# Side-chain substitutions in an antibody Fv against ribosomal protein uS9

A surface that mixes charged and nonpolar side chains poses a double problem: a binder must cover the nonpolar groups while replacing the water it strips from the charges beside them. The site considered here, on the bacterial small ribosomal subunit protein uS9, is such a surface.

Target sequence: MSDTWIFATGRRKTSVARVMVNSGTGKMTINGKKPEEYFKTINQLVLIREPLEVTDNLDKYDFKIRVRGGGLSGQAGAIRHGIARAIAEIDPDSRLALRKGGFLTRDARMVERKKPGKPKARKSFQFSKR

Starting Fv: VH: QVQLVQSGAEVKKPGASVKVSCKASGYTVGYPSSHWVRQAPGQGLEWMGRILLKYNMLKYAPRLQDRVTMTRDTSTSTVYMELSSLRSEDTAVYYCAREVRPVIFNEPPPIYWGQGTTVTVSS VL: DVVMTQSPLSLPVTLGQPASISCKSSQSLLDKGRNNRLNWFQQRPGQSPRRLIYKASNRDSGVPDRFSGSGSGTDFTLKISRVEAEDVGVYYCMQSLNGIWTFGQGTRLEIK

Here is the predicted structure of the unmutated complex.
């Protein structure tokens, strides 16, 4: 049983997401709402789920997310980025998959990299141990 | 609903390679992963590996990792499994299975199965 | 390497009677998120496999409520409360930790 929440910040354009993560069963809230209540398109729901899919971490963690700024598309990108950074802090073994998928950069386009050699893979965010 | 269509039966000699395809009907950008499972005559199911289609990320069964290669073509929603250095023990029905992203965030991904591809390895 | 062991391997059952299949894993299937990554599959004769149970005890969509799963950690059970003719086939447990699938040997259910 863990009471410790770990924080990470995600960013996309003007959107900022504060991601809190703890061990759990896969529950997620975004500004107090379920993801499918907050986002109306399947693509945005897919986008925020992808860091968990590529690291085989679906249903392992609970997330509380506060997001602000920009539109829903930018917010989904910010959340995706914040989730990826949170997982990278909790589970260092997942870091390679997150780097390969481009999840740790602010502009986390899929496998399409416009500027090779600029992936943001460094830990530069606040870190809390569980 | 969603159908997975696999390539036809193959007869091969020992030492050859076989490449089986699995295509989803229509477009299927919602598939996070594709698995290959085989079943020798009268035997149980054996997992061979999986590929995450969007990111081309692979995991192979350790017993097969030296002989199996999985690839994909996202433009045609097709995955391929190639098994090299075939032996008579590789005679089996080969199934593809795909997990589809669920509509509700916490629900399990539905799994769809292809019809199976019989590969016979004999001299 | 996770090893999945089923018993019995052959299960003749009288129509209308219960059936029970055991599955044991060589290591705990409880993941970090407290989910048991244990699935049950049914393969009817001549057909592709079909998932019945996920996360040890949850029925998949469209699965009759006579199928139930239980267990945690390393020991799991599939029960059929009243066997029907359409239940003939082979039943597999399958672990799914970390994106890797491992099947048990299968249990052949037959009507006697």
């Amino acid at each position: 049983m863990s009471d410790t929440w770990i924080f990470a910040t995600g960013r996309r354009k003007t959107s900022v997401a504060r991601v809190m993560v703890n061990s759990g069963t896969g529950k997620m809230t975004i500004n107090g709402k379920k993801p499918e209540e907050y986002f109306k398109t399947i693509n945005q729901l897919v986008l925020i789920r992808e860091p968990l899919e590529v690291t085989d971490n679906l249903d392992k963690y609970d997330f509380k997310i506060r997001v602000r700024g920009g539109g829903l598309s930018g917010q989904a990108g910010a959340i995706r980025h914040g989730i990826a950074r949170a997982i990278a802090e909790i589970d260092p073994d997942s870091r390679l998959a997150l780097r390969k998928g481009g999840f740790l950069t602010r502009d986390a386009r899929m496998v399409e990299r416009k500027k090779p050699g600029k992936p943001k893979a460094r830990k530069s965010f606040q870190f809390s141990k569980r | 609903q969603v159908q997975l269509v696999q390539s036809g039966a193959e007869v091969k000699k020992p030492g050859a390679s076989v490449k089986v395809s699995c295509k989803a009907s229509g477009y299927t950008v919602g598939y996070p992963s594709s698995h290959w499972v085989r079943q020798a005559p009268g035997q149980g199911l054996e997992w061979m590996g999986r590929i995450l289609l969007k990111y081309n990320m692979l995991k192979y069964a350790p017993r097969l990792q030296d002989r199996v290669t999985m690839t994909r073509d996202t433009s045609t929603s097709t995955v391929y499994m190639e098994l090299s250095s075939l032996r008579s023990e590789d005679t089996a029905v080969y199934y593809c299975a795909r997990e589809v992203r669920p509509v509700i965030f916490n629900e399990p991904p539905p799994i769809y199965w292809g019809q199976g591809t019989t590969v016979t390895v004999s001299s | 390497d996770v090893v999945m062991t089923q018993s019995p391997l052959s299960l003749p059952v009288t129509l209308g009677q219960p059936a029970s299949i055991s599955c044991k894993s060589s290591q705990s299937l409880l993941d970090k998120g407290r989910n048991n990554r244990l699935n049950w599959f049914q393969q009817r004769p001549g057909q592709s496999p079909r998932r019945l149970i996920y996360k040890a005890s949850n029925r998949d969509s469209g699965v009759p409520d006579r199928f139930s799963g239980s267990g945690s950690g390393t020991d799991f059970t599939l029960k059929i409360s009243r066997v029907e003719a359409e239940d003939v086939g082979v039943y597999y447990c399958m672990q799914s930790l970390n994106g890797i699938w491992t099947f048990g040997q299968g249990t052949r259910l037959e009507i006697k």

All structures and changes in binding are computed predictions, not laboratory measurements. Numbering is sequential along each chain. Binder residues are marked heavy or light, and unmarked residues belong to the target. Each candidate is built on the template, the best design so far.

Initially, heavy Arg50 and heavy Lys59 form salt bridges with Asp56, heavy Lys54 with Glu50, and light Lys55 with Asp59. Heavy Leu52, heavy Tyr55 and heavy Met57 gather around helical Val54.

## Heavy Tyr55→Phe

Predicted binding after heavy Tyr55→Phe is on par with that of the template. This CDR-H2 ring loses its hydrogen bonds to Glu50 and Arg80 and its contact with Gly101, but still lies against Glu50, Val54 and Phe103 in a shifted pose. The hydroxyl appears dispensable.

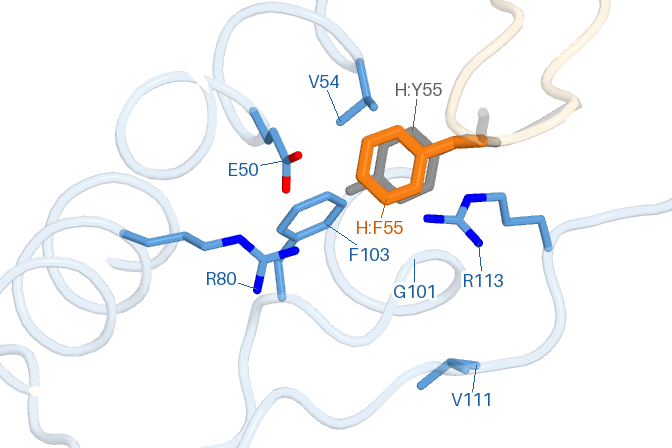
Heavy Tyr55→Phe (old side chain gray, new orange) near target Glu50, Val54, Arg80 and Phe103 (blue). Dashes in these pictures mark polar contacts in a single prediction; a bond that most other predictions lack is treated as absent in the text.

## Heavy Pro32→Asn, heavy Ile104→Trp and light Gly33→Ser

Together, heavy Pro32→Asn, heavy Ile104→Trp and light Gly33→Ser leave the Fv a far weaker predicted binder. The original residues only graze Glu53, Glu36 and the loops around Gly24 and Asp59, respectively. The candidate cannot be placed reliably on the target, so contacts cannot explain the loss.

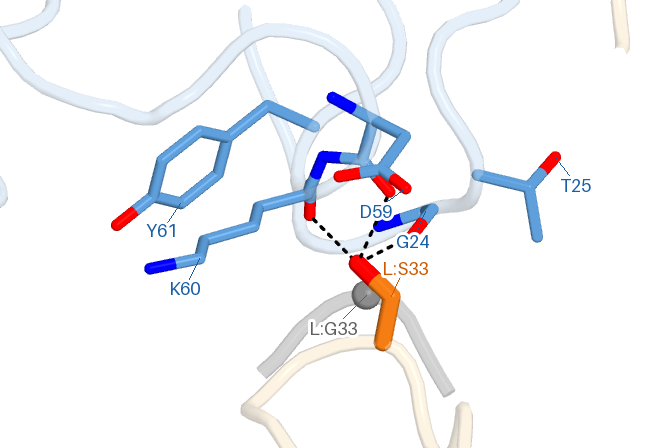
Light Gly33→Ser near target Gly24, Thr25, Asp59 and Lys60.

## Heavy Leu52→Phe

Were the template to take on heavy Leu52→Phe, the expected result would be a large loss of binding. The leucine rests on Val54; the ring also reaches Glu53, and the pose shifts. Its bulk may be more than this part of CDR-H2 can accommodate.

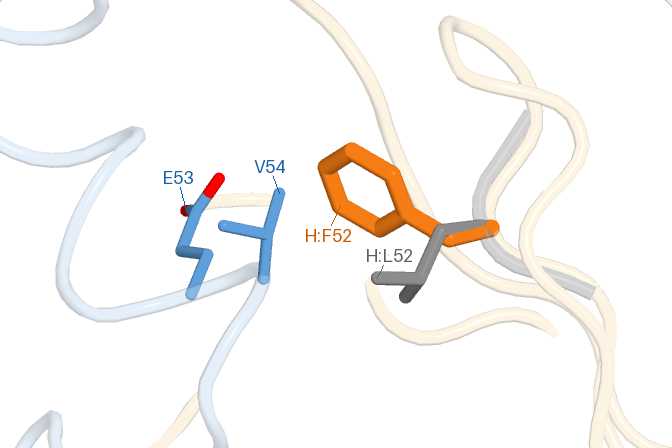
Heavy Leu52→Phe beside target Glu53 and Val54.

## Heavy Arg101→Trp

The heavy Arg101→Trp candidate shows essentially unchanged predicted binding. Where the CDR-H3 arginine skims Glu53, the indole covers Val46, Arg49 and Glu53, and the altered pose brings light Lys32 against Lys60. The added contact yields no evident benefit.

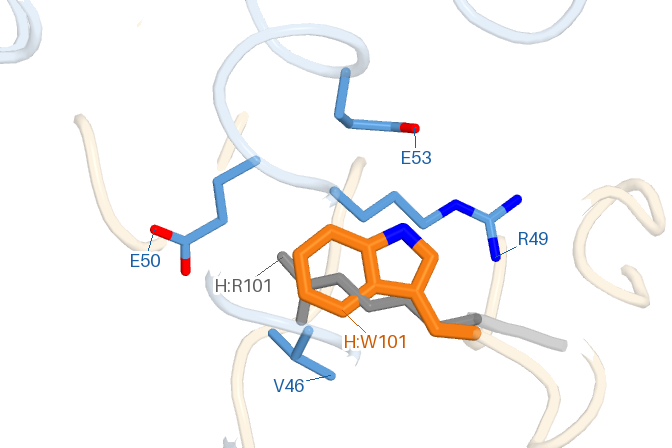
Heavy Arg101→Trp with target Val46, Arg49 and Glu53.

## Heavy Asn56→Tyr

Modelled binding after heavy Asn56→Tyr roughly matches the template's. The asparagine scarcely reaches Lys100, and the tyrosine finds no lasting partner as the pose moves, suggesting a peripheral position.

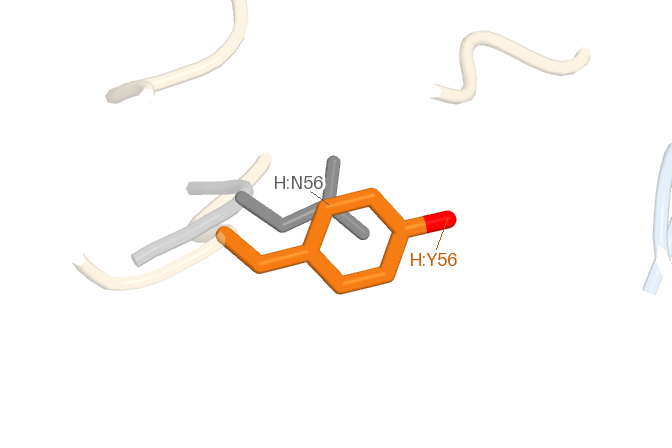
Heavy Asn56→Tyr, with no target residue close enough to draw.

## Heavy Arg50→Lys

Heavy Arg50→Lys makes the Fv a much weaker predicted binder. Both residues form a salt bridge with Asp56, but the pose changes. Charge alone seems insufficient, and the reach or hydrogen-bonding geometry of the guanidinium group may matter.

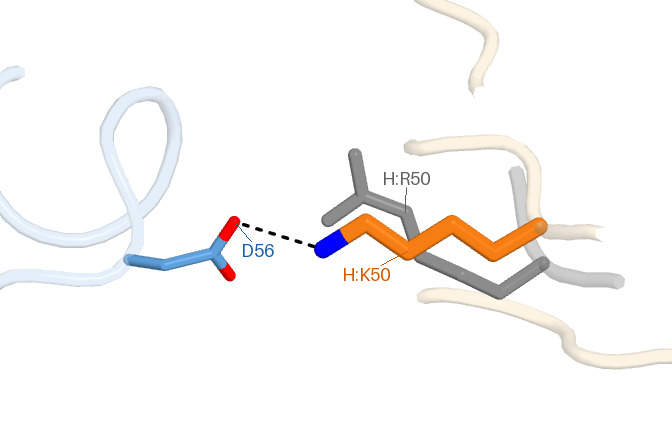
Heavy Arg50→Lys beside target Asp56.

## Light Arg34→Val

With light Arg34→Val, little change in binding would be expected. The CDR-L1 arginine brushes Gly24, and the valine brushes Gly24 and Thr25. Lys60 gains a salt bridge with light Asp31 but also nears the positive light Arg37, effects that may cancel.

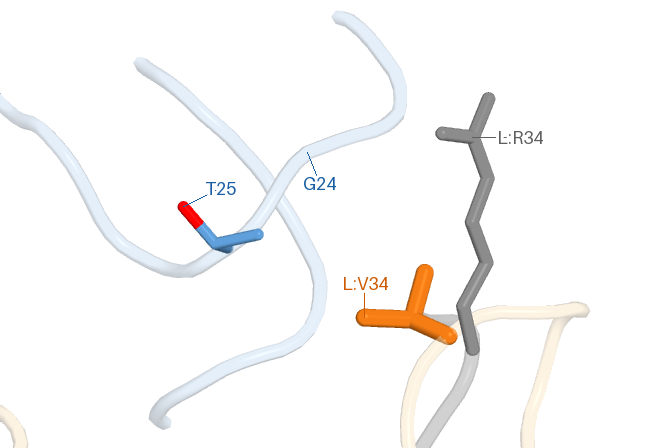
Light Arg34→Val near target Gly24 and Thr25, with the old binder laid onto the new pose.

## Light Gly99→Asp

The light Gly99→Asp candidate retains about the same predicted binding. A marginal CDR-L3 contact with Asp56 becomes a backbone hydrogen bond, perhaps offset by repulsion between the neighbouring carboxylates.

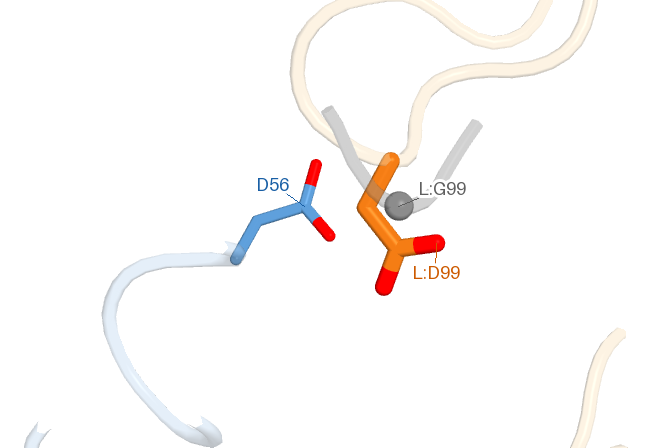
Light Gly99→Asp beside target Asp56.

## Heavy Phe105→Pro

Predicted binding after heavy Phe105→Pro is better than that of the template. Both residues lie against Arg49, so contacts do not explain the gain. Proline restricts the backbone and may hold CDR-H3 in a favourable shape. This candidate replaces the starting design as the template.

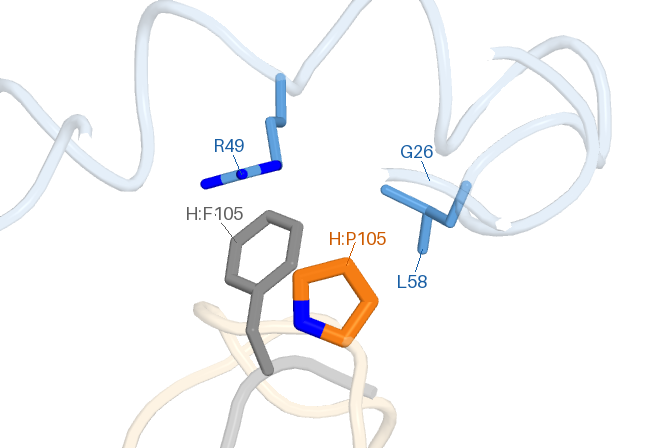
Heavy Phe105→Pro near target Gly26, Arg49 and Leu58, with the old binder laid onto the new pose.

## Heavy Leu53→Trp, heavy Val103→Ile and light Arg37→Tyr

Heavy Leu53→Trp, heavy Val103→Ile and light Arg37→Tyr jointly leave the Fv a stronger predicted binder. Neither residue at heavy 53 has a consistent target partner. Heavy Ile103 keeps its predecessor's contacts with Leu45 and Val46 and the backbone hydrogen bond to Arg49, but leaves Ile42. Light Tyr37 replaces a salt bridge to Asp59 with a hydrogen bond and settles against Asp59 and Lys60.

In the shifted pose, heavy Leu52 reaches Glu53, light Arg34 meets Thr25 and light Asn98 hydrogen-bonds to Lys60, while contacts with Glu36 and Asp91 lapse. No single substitution can be credited, and all three enter the template.

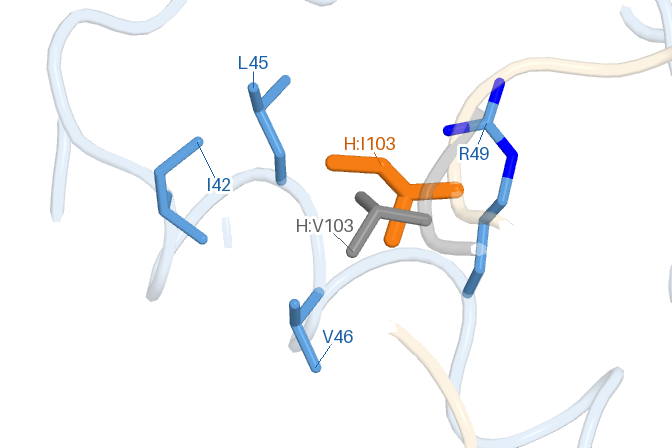
Heavy Val103→Ile with target Ile42, Leu45, Val46 and Arg49.

## Light Gly99→Phe

Were the template to adopt light Gly99→Phe, a loss of binding would be expected. The ring presses on Asp56, which the glycine only skirted, and both heavy Arg50 and heavy Lys59 lose their salt bridges to it. Unlike the smaller aspartate, phenylalanine apparently displaces these partners, at a cost that new light-chain polar contacts do not repay.

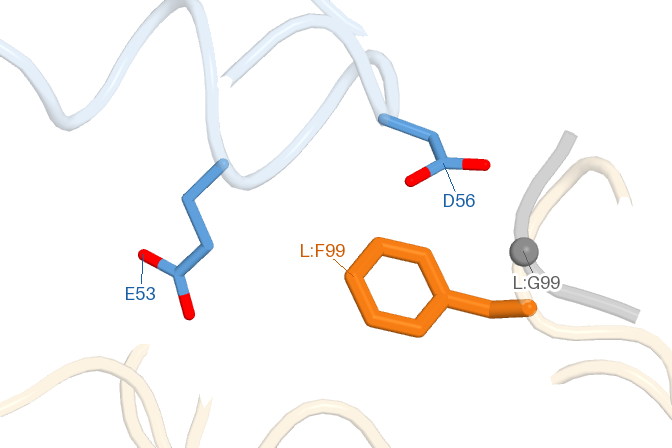
Light Gly99→Phe near target Glu53 and Asp56.

## Heavy Tyr31→Phe

The heavy Tyr31→Phe candidate shows much the same modelled binding. This CDR-H1 residue gives up its hydrogen bond to the Val46 backbone and its contact with Glu50, yet still covers Val46, Arg49, Glu53 and Leu58. Again, the ring seems sufficient without its hydroxyl.

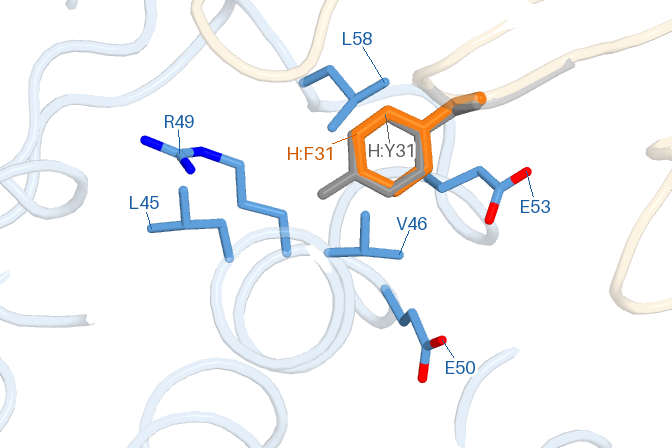
Heavy Tyr31→Phe among target Val46, Arg49, Glu53 and Leu58.

## Heavy Ile103→Asp

Predicted binding after heavy Ile103→Asp is far worse than the template's. Contacts with Leu45, Val46 and Arg49 give way to contact with Ile42. As the pose shifts, heavy Tyr31 loses part of its hold, although heavy Arg101 gains a salt bridge to Glu53. A carboxylate is costly to desolvate and probably ill suited to a patch that accepts valine or isoleucine.

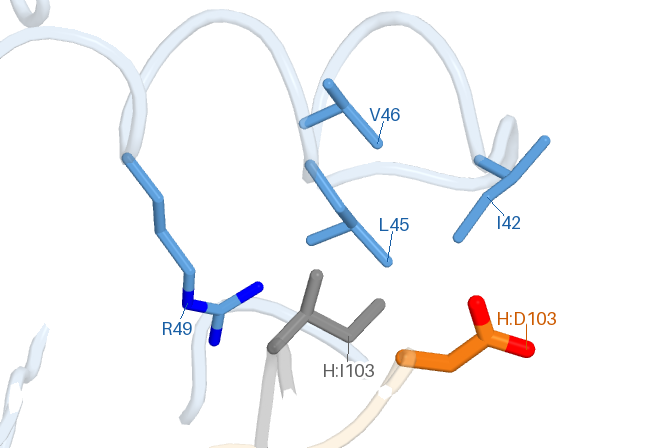
Heavy Ile103→Asp with target Ile42, Leu45, Val46 and Arg49.

## Heavy Lys54→Tyr, light Asp31→Gln and light Asn35→Lys

Combining heavy Lys54→Tyr, light Asp31→Gln and light Asn35→Lys gives a weaker predicted binder. The salt bridge to Glu50 disappears, light Gln31 draws away from Lys60, and the pose moves. Light Lys35 meets Thr25 and trades a hydrogen bond to the Asp59 backbone for a salt bridge. The lost Glu50 pairing is a plausible cause, but is not isolated.

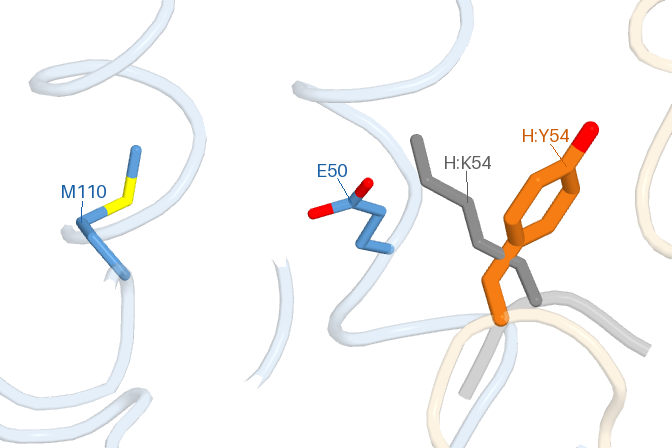
Heavy Lys54→Tyr near target Glu50 and Met110.

## Light Arg34→Thr

Introducing light Arg34→Thr would be expected to leave binding about the same. In this template the arginine hydrogen-bonds to the Ser23 backbone and lies along Gly24 and Thr25, whereas threonine keeps only glancing contact. These interactions apparently contribute little, consistent with the earlier tolerance of valine.

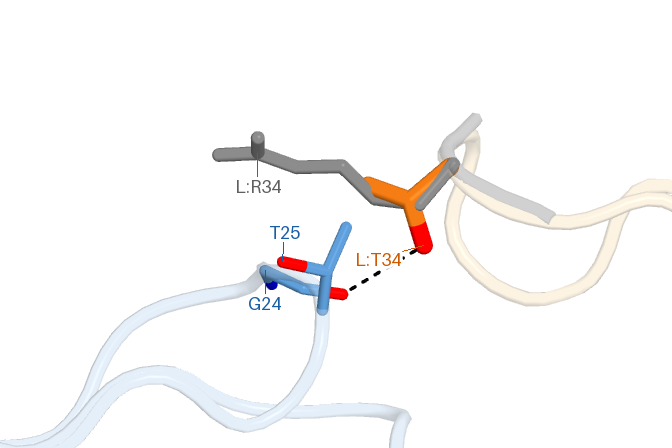
Light Arg34→Thr near target Gly24 and Thr25, with the old binder laid onto the new pose.

## Light Tyr37→Trp

The light Tyr37→Trp candidate shows comparable predicted binding. The indole stays against Asp59 in a shifted pose, without the tyrosine's hydrogen bond or its Lys60 contact, and light Asn35 releases the Asp59 backbone. Aromatic contact may suffice here.

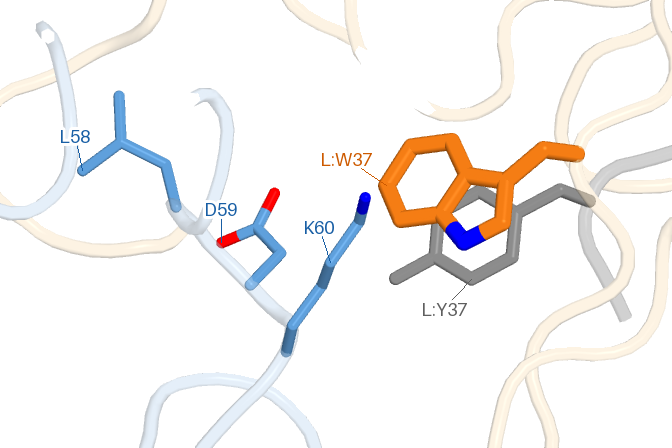
Light Tyr37→Trp beside target Leu58, Asp59 and Lys60.

## Heavy Tyr55→Leu, heavy Pro105→Arg and light Tyr37→Trp

Computed binding after heavy Tyr55→Leu, heavy Pro105→Arg and light Tyr37→Trp falls far below the template's. Heavy Leu55 touches only Glu50, abandoning Val54, Arg80 and Phe103. Heavy Arg105 exchanges contact with Gly26 for a salt bridge to Asp59, while light Trp37 lies against Asp59 and Lys60. The pose shifts, separating heavy Leu52 from Val54 and breaking the salt bridge between heavy Lys54 and Glu50. Since the tryptophan is tolerated alone, the heavy substitutions are the likelier cause, though their effects cannot be separated.

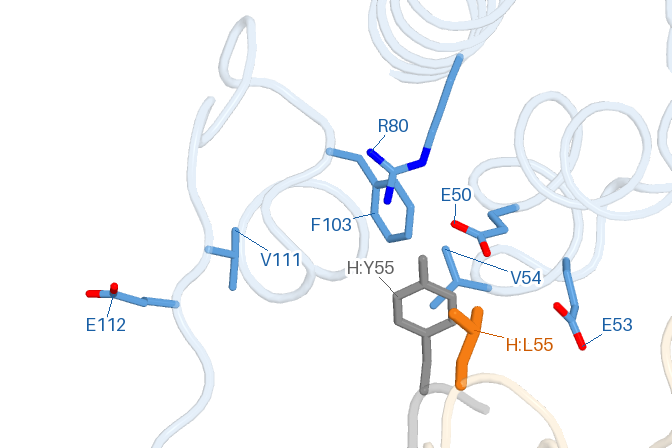
Heavy Tyr55→Leu near target Glu50, Val54, Arg80 and Phe103.

## The resulting design and the target's preferences

The best design carries heavy Leu53→Trp, heavy Val103→Ile, heavy Phe105→Pro and light Arg37→Tyr. It is predicted to bind far better than the starting Fv, with a confidently modelled interface.

Final Fv: VH: QVQLVQSGAEVKKPGASVKVSCKASGYTVGYPSSHWVRQAPGQGLEWMGRILWKYNMLKYAPRLQDRVTMTRDTSTSTVYMELSSLRSEDTAVYYCAREVRPIIPNEPPPIYWGQGTTVTVSS VL: DVVMTQSPLSLPVTLGQPASISCKSSQSLLDKGRNNYLNWFQQRPGQSPRRLIYKASNRDSGVPDRFSGSGSGTDFTLKISRVEAEDVGVYYCMQSLNGIWTFGQGTRLEIK

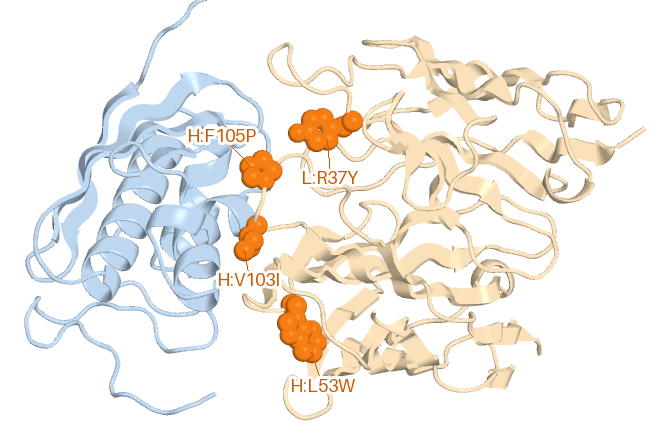
The final complex, with the target pale blue, the binder pale orange and the substituted side chains as orange spheres.

The predictions favour positive partners for the target's carboxylates: heavy Arg50, supported by heavy Lys59 and heavy Arg101, at Asp56, with heavy Lys54 at Glu50 and light Lys55 at Asp59. On the helical surface they favour aromatic rings at heavy 31 and heavy 55, leucine at heavy 52 and a branched nonpolar residue at heavy 103. Proline suits heavy 105, and tyrosine or tryptophan suits light 37, while heavy 56 and light 34 tolerate change.

They disfavour lysine at heavy 50, a carboxylate at heavy 103, and bulky rings at heavy 52 or light 99. Added contacts appear to be worth little when they disturb the salt bridges and nonpolar fit already in place.